# Fitting a nanobody to the strands and charges of PemK

How can one binder satisfy exposed backbone, greasy side chains and charges of both signs? That is the problem posed by this site on the Corynebacterium growth inhibitor PemK, where a hydrophobic strand edge lies near glutamate, arginine and lysine. All structures and binding effects described here are computed predictions rather than measurements.

Target sequence: MPRNIYYAPDMDGNAEPGEVVWVTMPSHPPRQRSMLVVGRERNEVLGLLISPESEHANDERWLGIGAGEWHESGKPCWVRLDKTLIVPESDLHRSGTIIPPRRFERVANRLRDRFDWG

Starting nanobody: EVQLLESGGGEVQPGGSLRLSCAASGFTVSSYLMSWYRQAPGKQREWVSVITSSGITEYAESVKGRFTISRDNAKNTLYLQMSSLRAEDTAVYYCAKSVFFSFPPDPENVDYWGQGTLVTVKP

The predicted pose of the binder on its target:
């Protein structure tokens, strides 16, 4: 599946690249997680998991995106670059949170440079 | 209660074909990402194929062109049509249900596994 990335948030339509959305993850107990939308195919959304775990600062599979509304903790966060989630759009919970364009572009450039995105 | 019940495994000659089925209960197959995985003796469980809720399909490189994933929404059943079978396809095949899928595939993202059905490709 080819993966191309552009900043394109759309506040009045479907979830688009640049938006942060929430998904319920299988765990015990089930857990809401945020992800950064980086693409779409049909009614599926492509996303990168967001985590506040500080050990990610030392892990090249993760890239810092700072603090913002993308995590309930308010702590600095990282996105996971080496694993792309595919989620049906109907399973997403949207709050209208948008990552700033400069931070999104850092993610996009890293994906293109190291993870074979277009 | 979610249940996944695989069937259709068995012994087959090289070059042969089998169709695996996964009867689902407790959820609607077309509302989730459904996958097949397989595990050969002494090896890690590996991803074979996925069908998304919108009907997009993907395949592991080792099976592309030989295997076809599909579903029958009226029967709430997932299928794997396997053709041109090789000895390396010998494994227990598992049906899997997920809310989401990842590339590269990660079995830890699976919500529920079936019990497995054994496919043996004889020499």
């Amino acid at each position: 599946m080819p993966r191309n990335i552009y900043y394109a948030p759309d506040m009045d339509g479907n979830a688009e690249p640049g938006e942060v959305v929430w998904v319920t993850m299988p765990s015990h107990p089930p857990r809401q997680r945020s992800m950064l939308v980086v693409g779409r195919e049909r009614n599926e959304v492509l996303g990168l998991l967001i985590s506040p775990e500080s050990e990610h600062a030392n892990d090249e599979r993760w890239l810092g995106i700072g603090a913002g509304e993308w995590h309930e903790s308010g702590k600095p966060c990282w996105v996971r670059l080496d694993k792309t989630l595919i989620v049906p759009e109907s399973d997403l919970h949207r709050s209208g949170t948008i990552i700033p364009p400069r931070r999104f572009e850092r993610v996009a450039n890293r994906l293109r440079d190291r993870f074979d995105w277009g | 209660e979610v249940q996944l019940l695989e069937s259709g495994g068995g012994e087959v000659q090289p070059g042969g074909s089998l169709r695996l089925s996964c009867a689902a209960s407790g959820f609607t197959v077309s509302s989730y990402l459904m996958s097949w995985y397989r595990q050969a003796p002494g090896k890690q469980r590996e991803w074979v194929s996925v069908i998304t809720s919108s009907g997009i399909t993907e395949y592991a490189e080792s099976v592309k062109g030989r295997f076809t994933i599909s579903r029958d929404n009226a029967k709430n059943t997932l299928y794997l049509q396997m053709s041109s079978l090789r000895a390396e396809d010998t494994a227990v095949y598992y049906c899997a249900k997920s809310v989401f899928f990842s590339f590269p595939p990660d079995p830890e993202n699976v919500d529920y596994w079936g019990q497995g059905t054994l496919v043996t490709v004889k020499p």

Numbering runs sequentially along each chain, without an antibody scheme. Each design makes replacements in the nanobody's binding loops (CDRs) and is compared with the parent sequence, the best so far.

## D106Q

Asp106 in CDR3 forms a salt bridge with target Lys83. Can neutral glutamine stand in?

Result: The predicted loss is large, and the model finds no reliable pose. The charge pair probably helps anchor the loop.

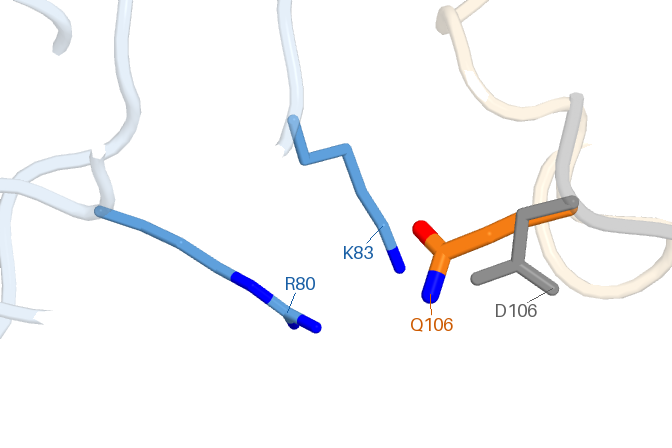
D106Q beside target Arg80 and Lys83, with the old side chain gray, the new one orange and target residues blue. Here and below, any dashes link polar atoms that lie close in one sampled model; some don't hold up in repeat predictions, and the text doesn't count them.

## S54H

Ser54 in CDR2 hydrogen-bonds to target Arg42 and Glu44 through its backbone, and to Glu44 through its hydroxyl. Does histidine suit this spot?

Result: The design is far less likely to bind, by the model, and its placement is uncertain. A ring may be unable to reproduce serine's compact bonding geometry.

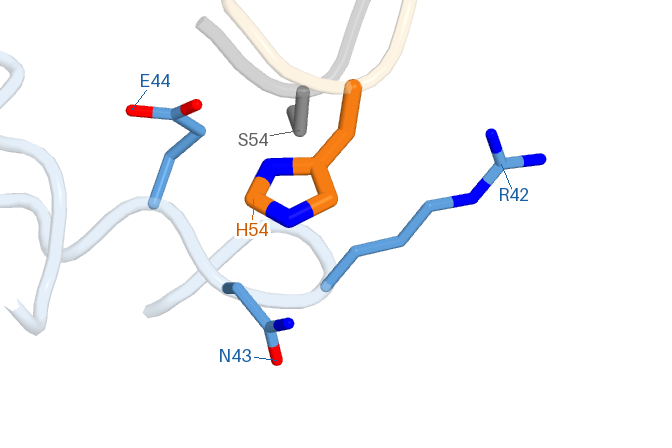
S54H with target Arg42, Asn43 and Glu44.

## P104Y

Pro104 in CDR3 only grazes target Asp82 and Lys83. What does a larger tyrosine do?

Result: It comes out far behind in the prediction, without a dependable pose. Proline's value may lie in restraining the loop's backbone.

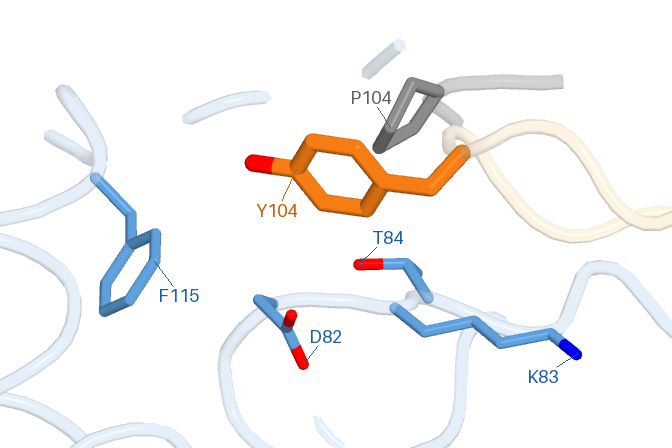
P104Y near target Asp82, Lys83, Thr84 and Phe115.

## E58Y

Glu58 in CDR2 rests against target Met1. How does an aromatic ring fare there?

Result: This is a better predicted binder, and E58Y enters the parent sequence. Tyr58 keeps the Met1 contact, which binder Phe103 now shares. A ring plausibly suits methionine better than a carboxylate does.

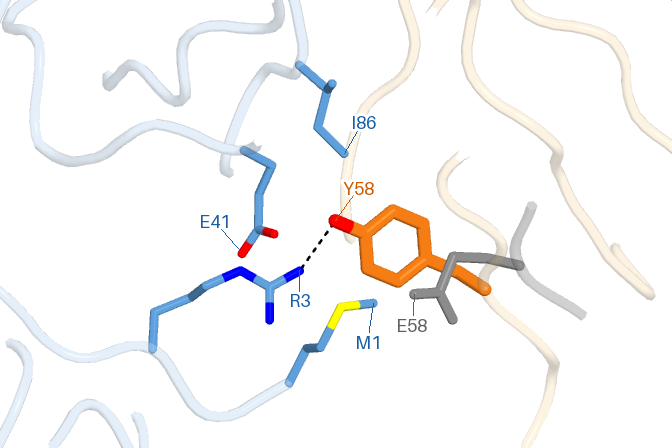
E58Y with target Met1, Arg3, Glu41 and Ile86.

## I56W

Ile56 in CDR2 lies against target Glu41 and Arg42. What happens with bulky tryptophan?

Result: It is predicted to weaken binding greatly. Trp56 keeps Arg42 but loses Glu41. Although binder Ser102 gains target Leu85, Ser54 loses its backbone bond to Arg42, suggesting that the ring displaces CDR2.

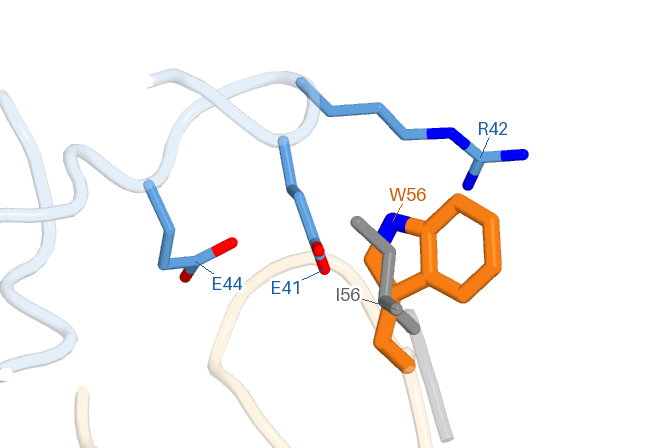
I56W beside target Glu41, Arg42 and Glu44.

## I56H

Can histidine, a smaller and more polar ring, take Ile56's place against target Glu41 and Arg42?

Result: The design comes out behind in the prediction. His56 touches only Arg42, and binder Thr52 loses its packing against target Glu44. Branched isoleucine seems to fit better than either ring.

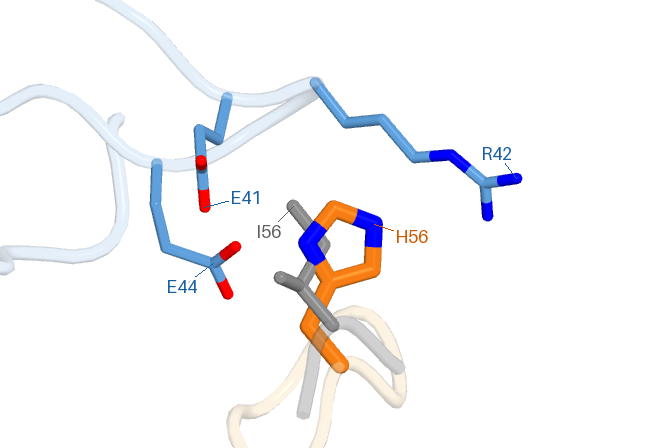
I56H beside target Glu41, Arg42 and Glu44.

## S54R

Ser54 bonds to target Arg42 and Glu44. How does positively charged arginine do between these opposite charges?

Result: A large predicted loss follows, with no trustworthy pose. Bulk, or repulsion from Arg42, may outweigh any attraction to Glu44.

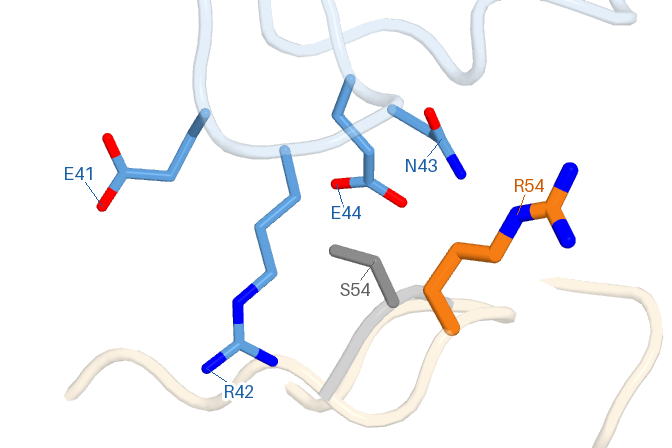
S54R with target Glu41, Arg42, Asn43 and Glu44.

## F100Y

Phe100 in CDR3 sits on target Met25, Pro26, Leu85 and Val87. Does tyrosine's added hydroxyl matter?

Result: Predicted binding is about the same, so Phe100 stays. Tyrosine touches the same hydrophobic patch, and its hydroxyl apparently adds little.

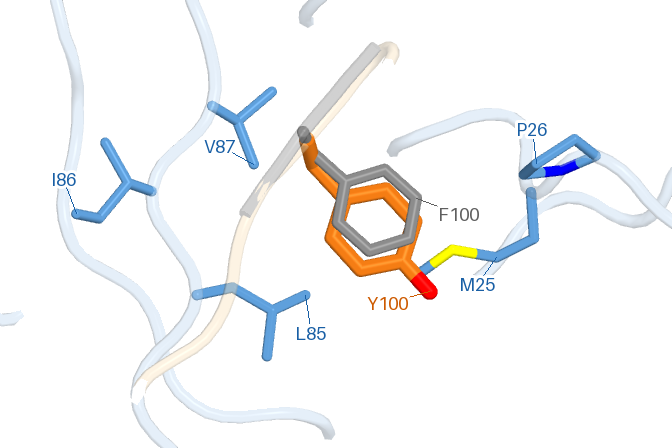
F100Y with target Met25, Pro26, Leu85 and Val87.

## S53Y

Ser53 in CDR2 hydrogen-bonds to target Glu44 through both backbone and side chain. What changes with tyrosine?

Result: It makes a poorer predicted binder. Tyr53 bonds to the backbone of target Asn43 and contacts Asn43, Glu44 and Pro88. That apparently cannot repay the lost Glu44 bonds and the reduced packing by binder Leu33 and Ser54.

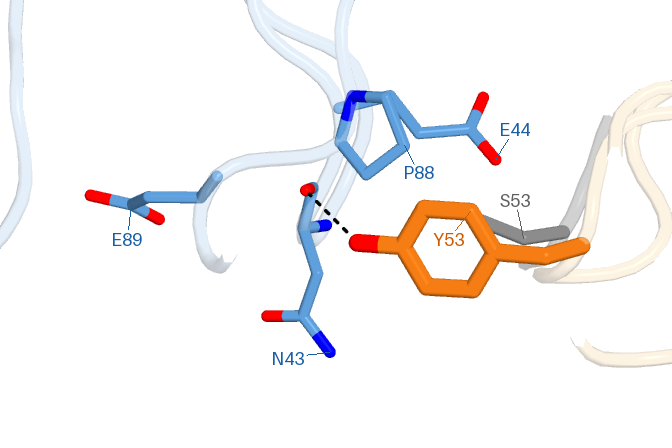
S53Y near target Asn43, Glu44, Pro88 and Glu89.

## T52E

Thr52 in CDR2 touches and hydrogen-bonds to target Glu44. Can glutamate fill the role?

Result: By the model, this design is much less likely to bind. Glu52 contacts target Glu44 and Ile86, but its negative charge sits close to Glu41 and Glu44. Repulsion probably overwhelms the contacts gained elsewhere.

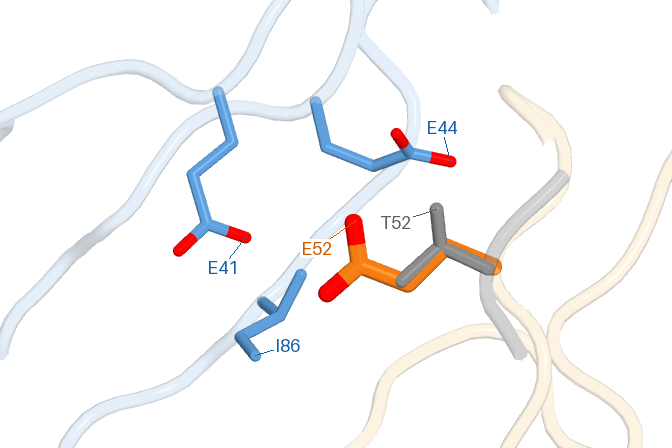
T52E with target Glu41, Glu44 and Ile86.

## S54Q

Glutamine is neutral and polar like serine, but longer. Can it take over Ser54's bonds to target Arg42 and Glu44?

Result: The replacement is predicted to weaken binding. Gln54 keeps the backbone bond to Arg42 and lies along target Arg42, Asn43 and Glu44, but no longer bonds to Glu44. Serine's short reach appears to matter.

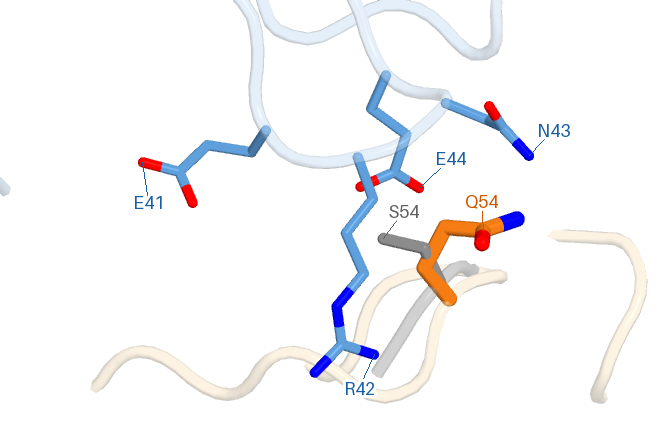
S54Q with target Glu41, Arg42, Asn43 and Glu44.

## T52K/F101M

Thr52 bonds to target Glu44, while Phe101 in CDR3 pairs backbone to backbone with target Ile86. What do lysine and methionine do together?

Result: The pair brings a predicted loss. Lys52 forms salt bridges with target Glu41 and Glu44, and Met101 keeps the backbone pairing while touching Ile86. Binder Ser54, however, loses its backbone bond to Glu44. That may contribute, though neither replacement can be blamed alone.

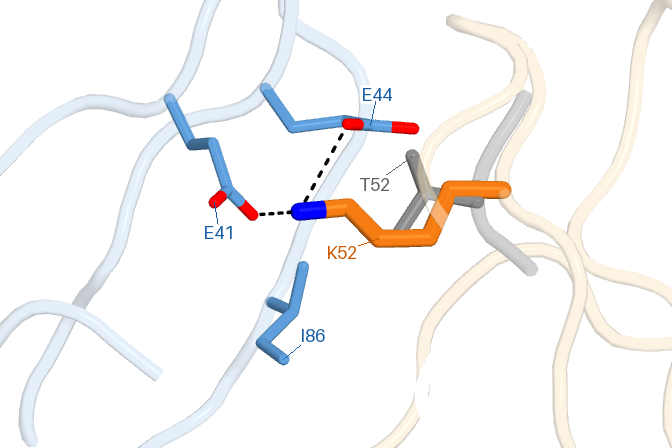
T52K with target Glu41, Glu44 and Ile86.

## S54G/F100S

Ser54 bonds to target Arg42 and Glu44, and Phe100 covers the patch around target Met25. What if they shrink to glycine and serine?

Result: The design falls far behind in the prediction. Gly54 keeps the backbone bonds but has no hydroxyl for Glu44, and Ser100 scarcely reaches the patch. Either loss, or both, could be responsible.

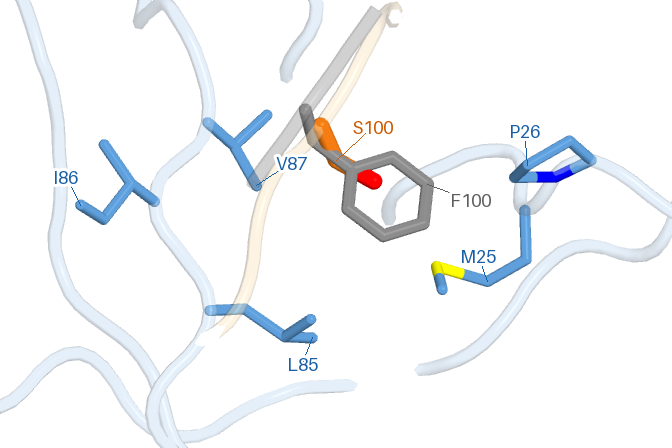
F100S with target Met25, Pro26, Leu85 and Val87.

## P104A

Given Pro104's faint contact with target Asp82 and Lys83, is small alanine enough?

Result: It is a much poorer predicted binder, and the model cannot settle its position. Since large and small replacements both fare badly, proline's backbone constraint is the likely reason.

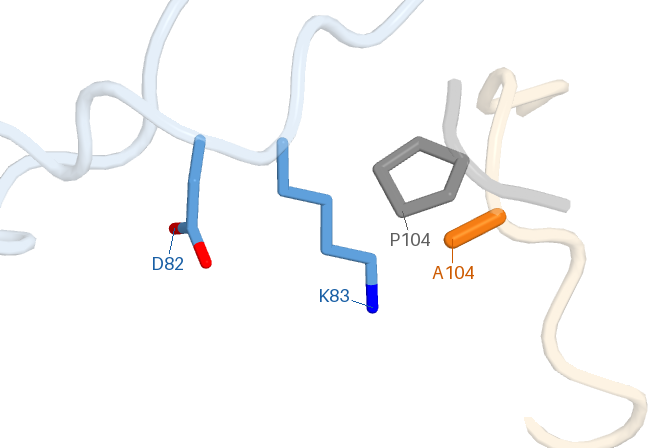
P104A near target Asp82 and Lys83.

## S102Y

Ser102 in CDR3 touches target Lys83. How does tyrosine fit here?

Result: The design is less likely to bind, by the model. Tyr102 trades Lys83 for target Leu85. A ring may sit awkwardly between binder Phe101 and Phe103, which both pair with the target's backbone.

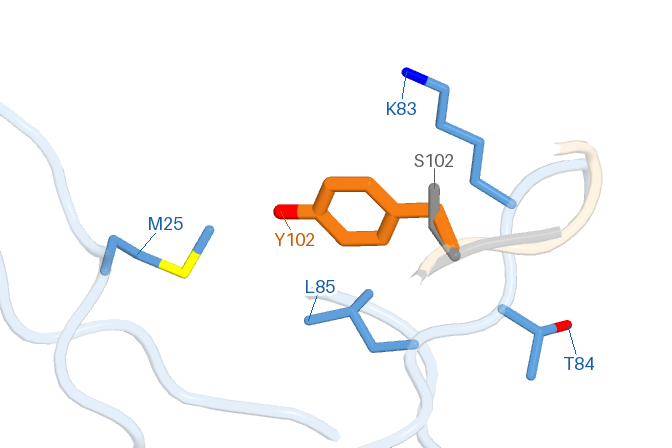
S102Y with target Met25, Lys83, Thr84 and Leu85.

## V99K

Val99 in CDR3 just brushes target Pro88 and Asp91. What does lysine bring?

Result: The model gives a predicted gain, and V99K joins E58Y in the parent sequence. Lys99 makes the same marginal contacts, so they do not explain the outcome. Longer-range attraction to Asp91 is one possibility.

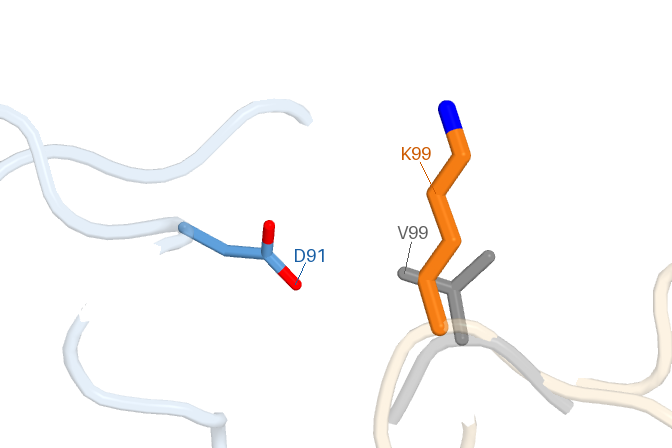
V99K near target Asp91.

## F100I/F103Y

Phe100 covers target Met25, Pro26, Leu85 and Val87. Phe103, also in CDR3, touches target Met1 and Ile86 and pairs with the backbone of Thr84. Can isoleucine and tyrosine substitute?

Result: The prediction is roughly level, and neither is carried forward. Ile100 retains Met25 and Val87, while Tyr103 keeps Met1 and the backbone bond but loses Ile86. The remaining packing may suffice, or the two effects may offset each other.

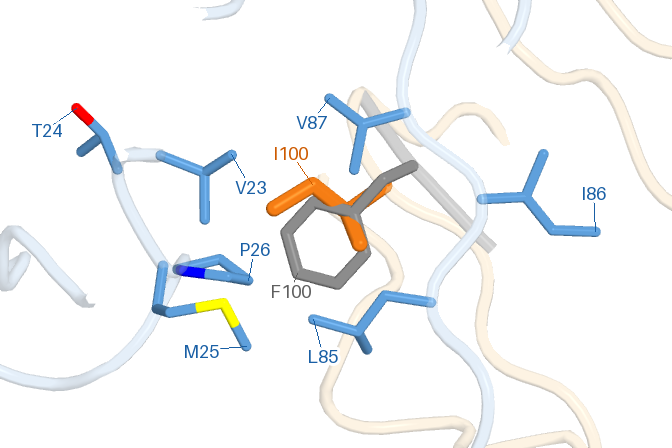
F100I with target Met25, Pro26, Leu85 and Val87.

## L33F/N109F

Leu33 in CDR1 leans on target Ile86 and Pro88, while Asn109 in CDR3 has no consistent target contact. What follows from phenylalanine at both?

Result: The design comes out ahead in the prediction, and both replacements are kept. Phe33 adds target Glu44 to leucine's contacts. Phe109 reaches target Met25, Pro26, Lys83 and Leu85, while binder Phe100 gives up Leu85. Broader hydrophobic coverage is a likely cause, but the credit cannot be divided.

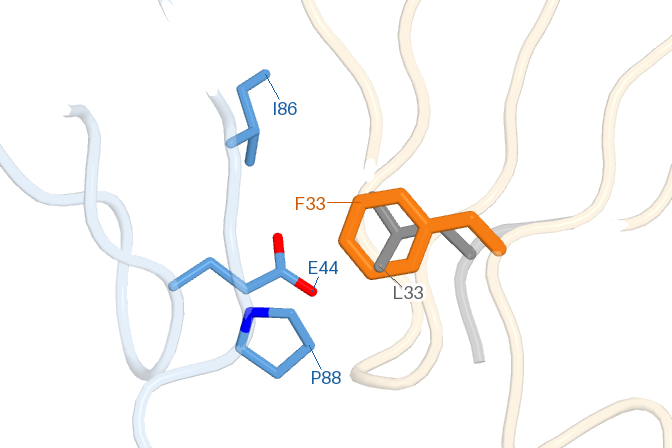
L33F with target Glu44, Ile86 and Pro88.

## The final design: L33F/E58Y/V99K/N109F

The best design overall is a far better predicted binder than the start, with a confidently modelled interface.

Final sequence: EVQLLESGGGEVQPGGSLRLSCAASGFTVSSYFMSWYRQAPGKQREWVSVITSSGITYYAESVKGRFTISRDNAKNTLYLQMSSLRAEDTAVYYCAKSKFFSFPPDPEFVDYWGQGTLVTVKP

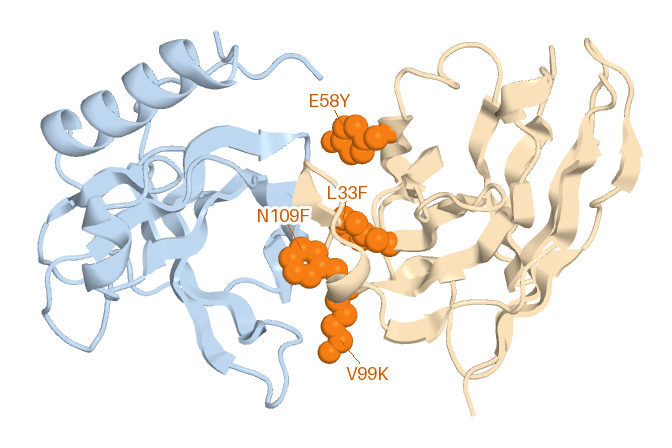
The final complex, with the target pale blue, the binder pale orange and the L33F/E58Y/V99K/N109F side chains as orange spheres.

## What PemK wants from a binder

The predictions favor a CDR3 that pairs with the target strand, joining the backbones of binder residues 101 and 103 to target Ile86 and Thr84. Around that pairing they prefer small Ser102, rigid Pro104 and acidic Asp106 facing target Lys83, with Lys99 at the rim near target Asp91.

They also favor aromatic cover for the nonpolar surface: binder Phe33 on target Ile86 and Pro88, Tyr58 on target Met1, and Phe109 on target Met25 and Leu85. Binder position 100 appears to need hydrophobic bulk, with some freedom of shape.

Opposite target Glu41, Arg42 and Glu44, the preference is for small hydroxyl side chains at binder positions 52 to 54 and branched Ile56. The changes to avoid, by the model, are bulky residues at those positions, negative charge at 52, and removing either Pro104 or the salt bridge from Asp106.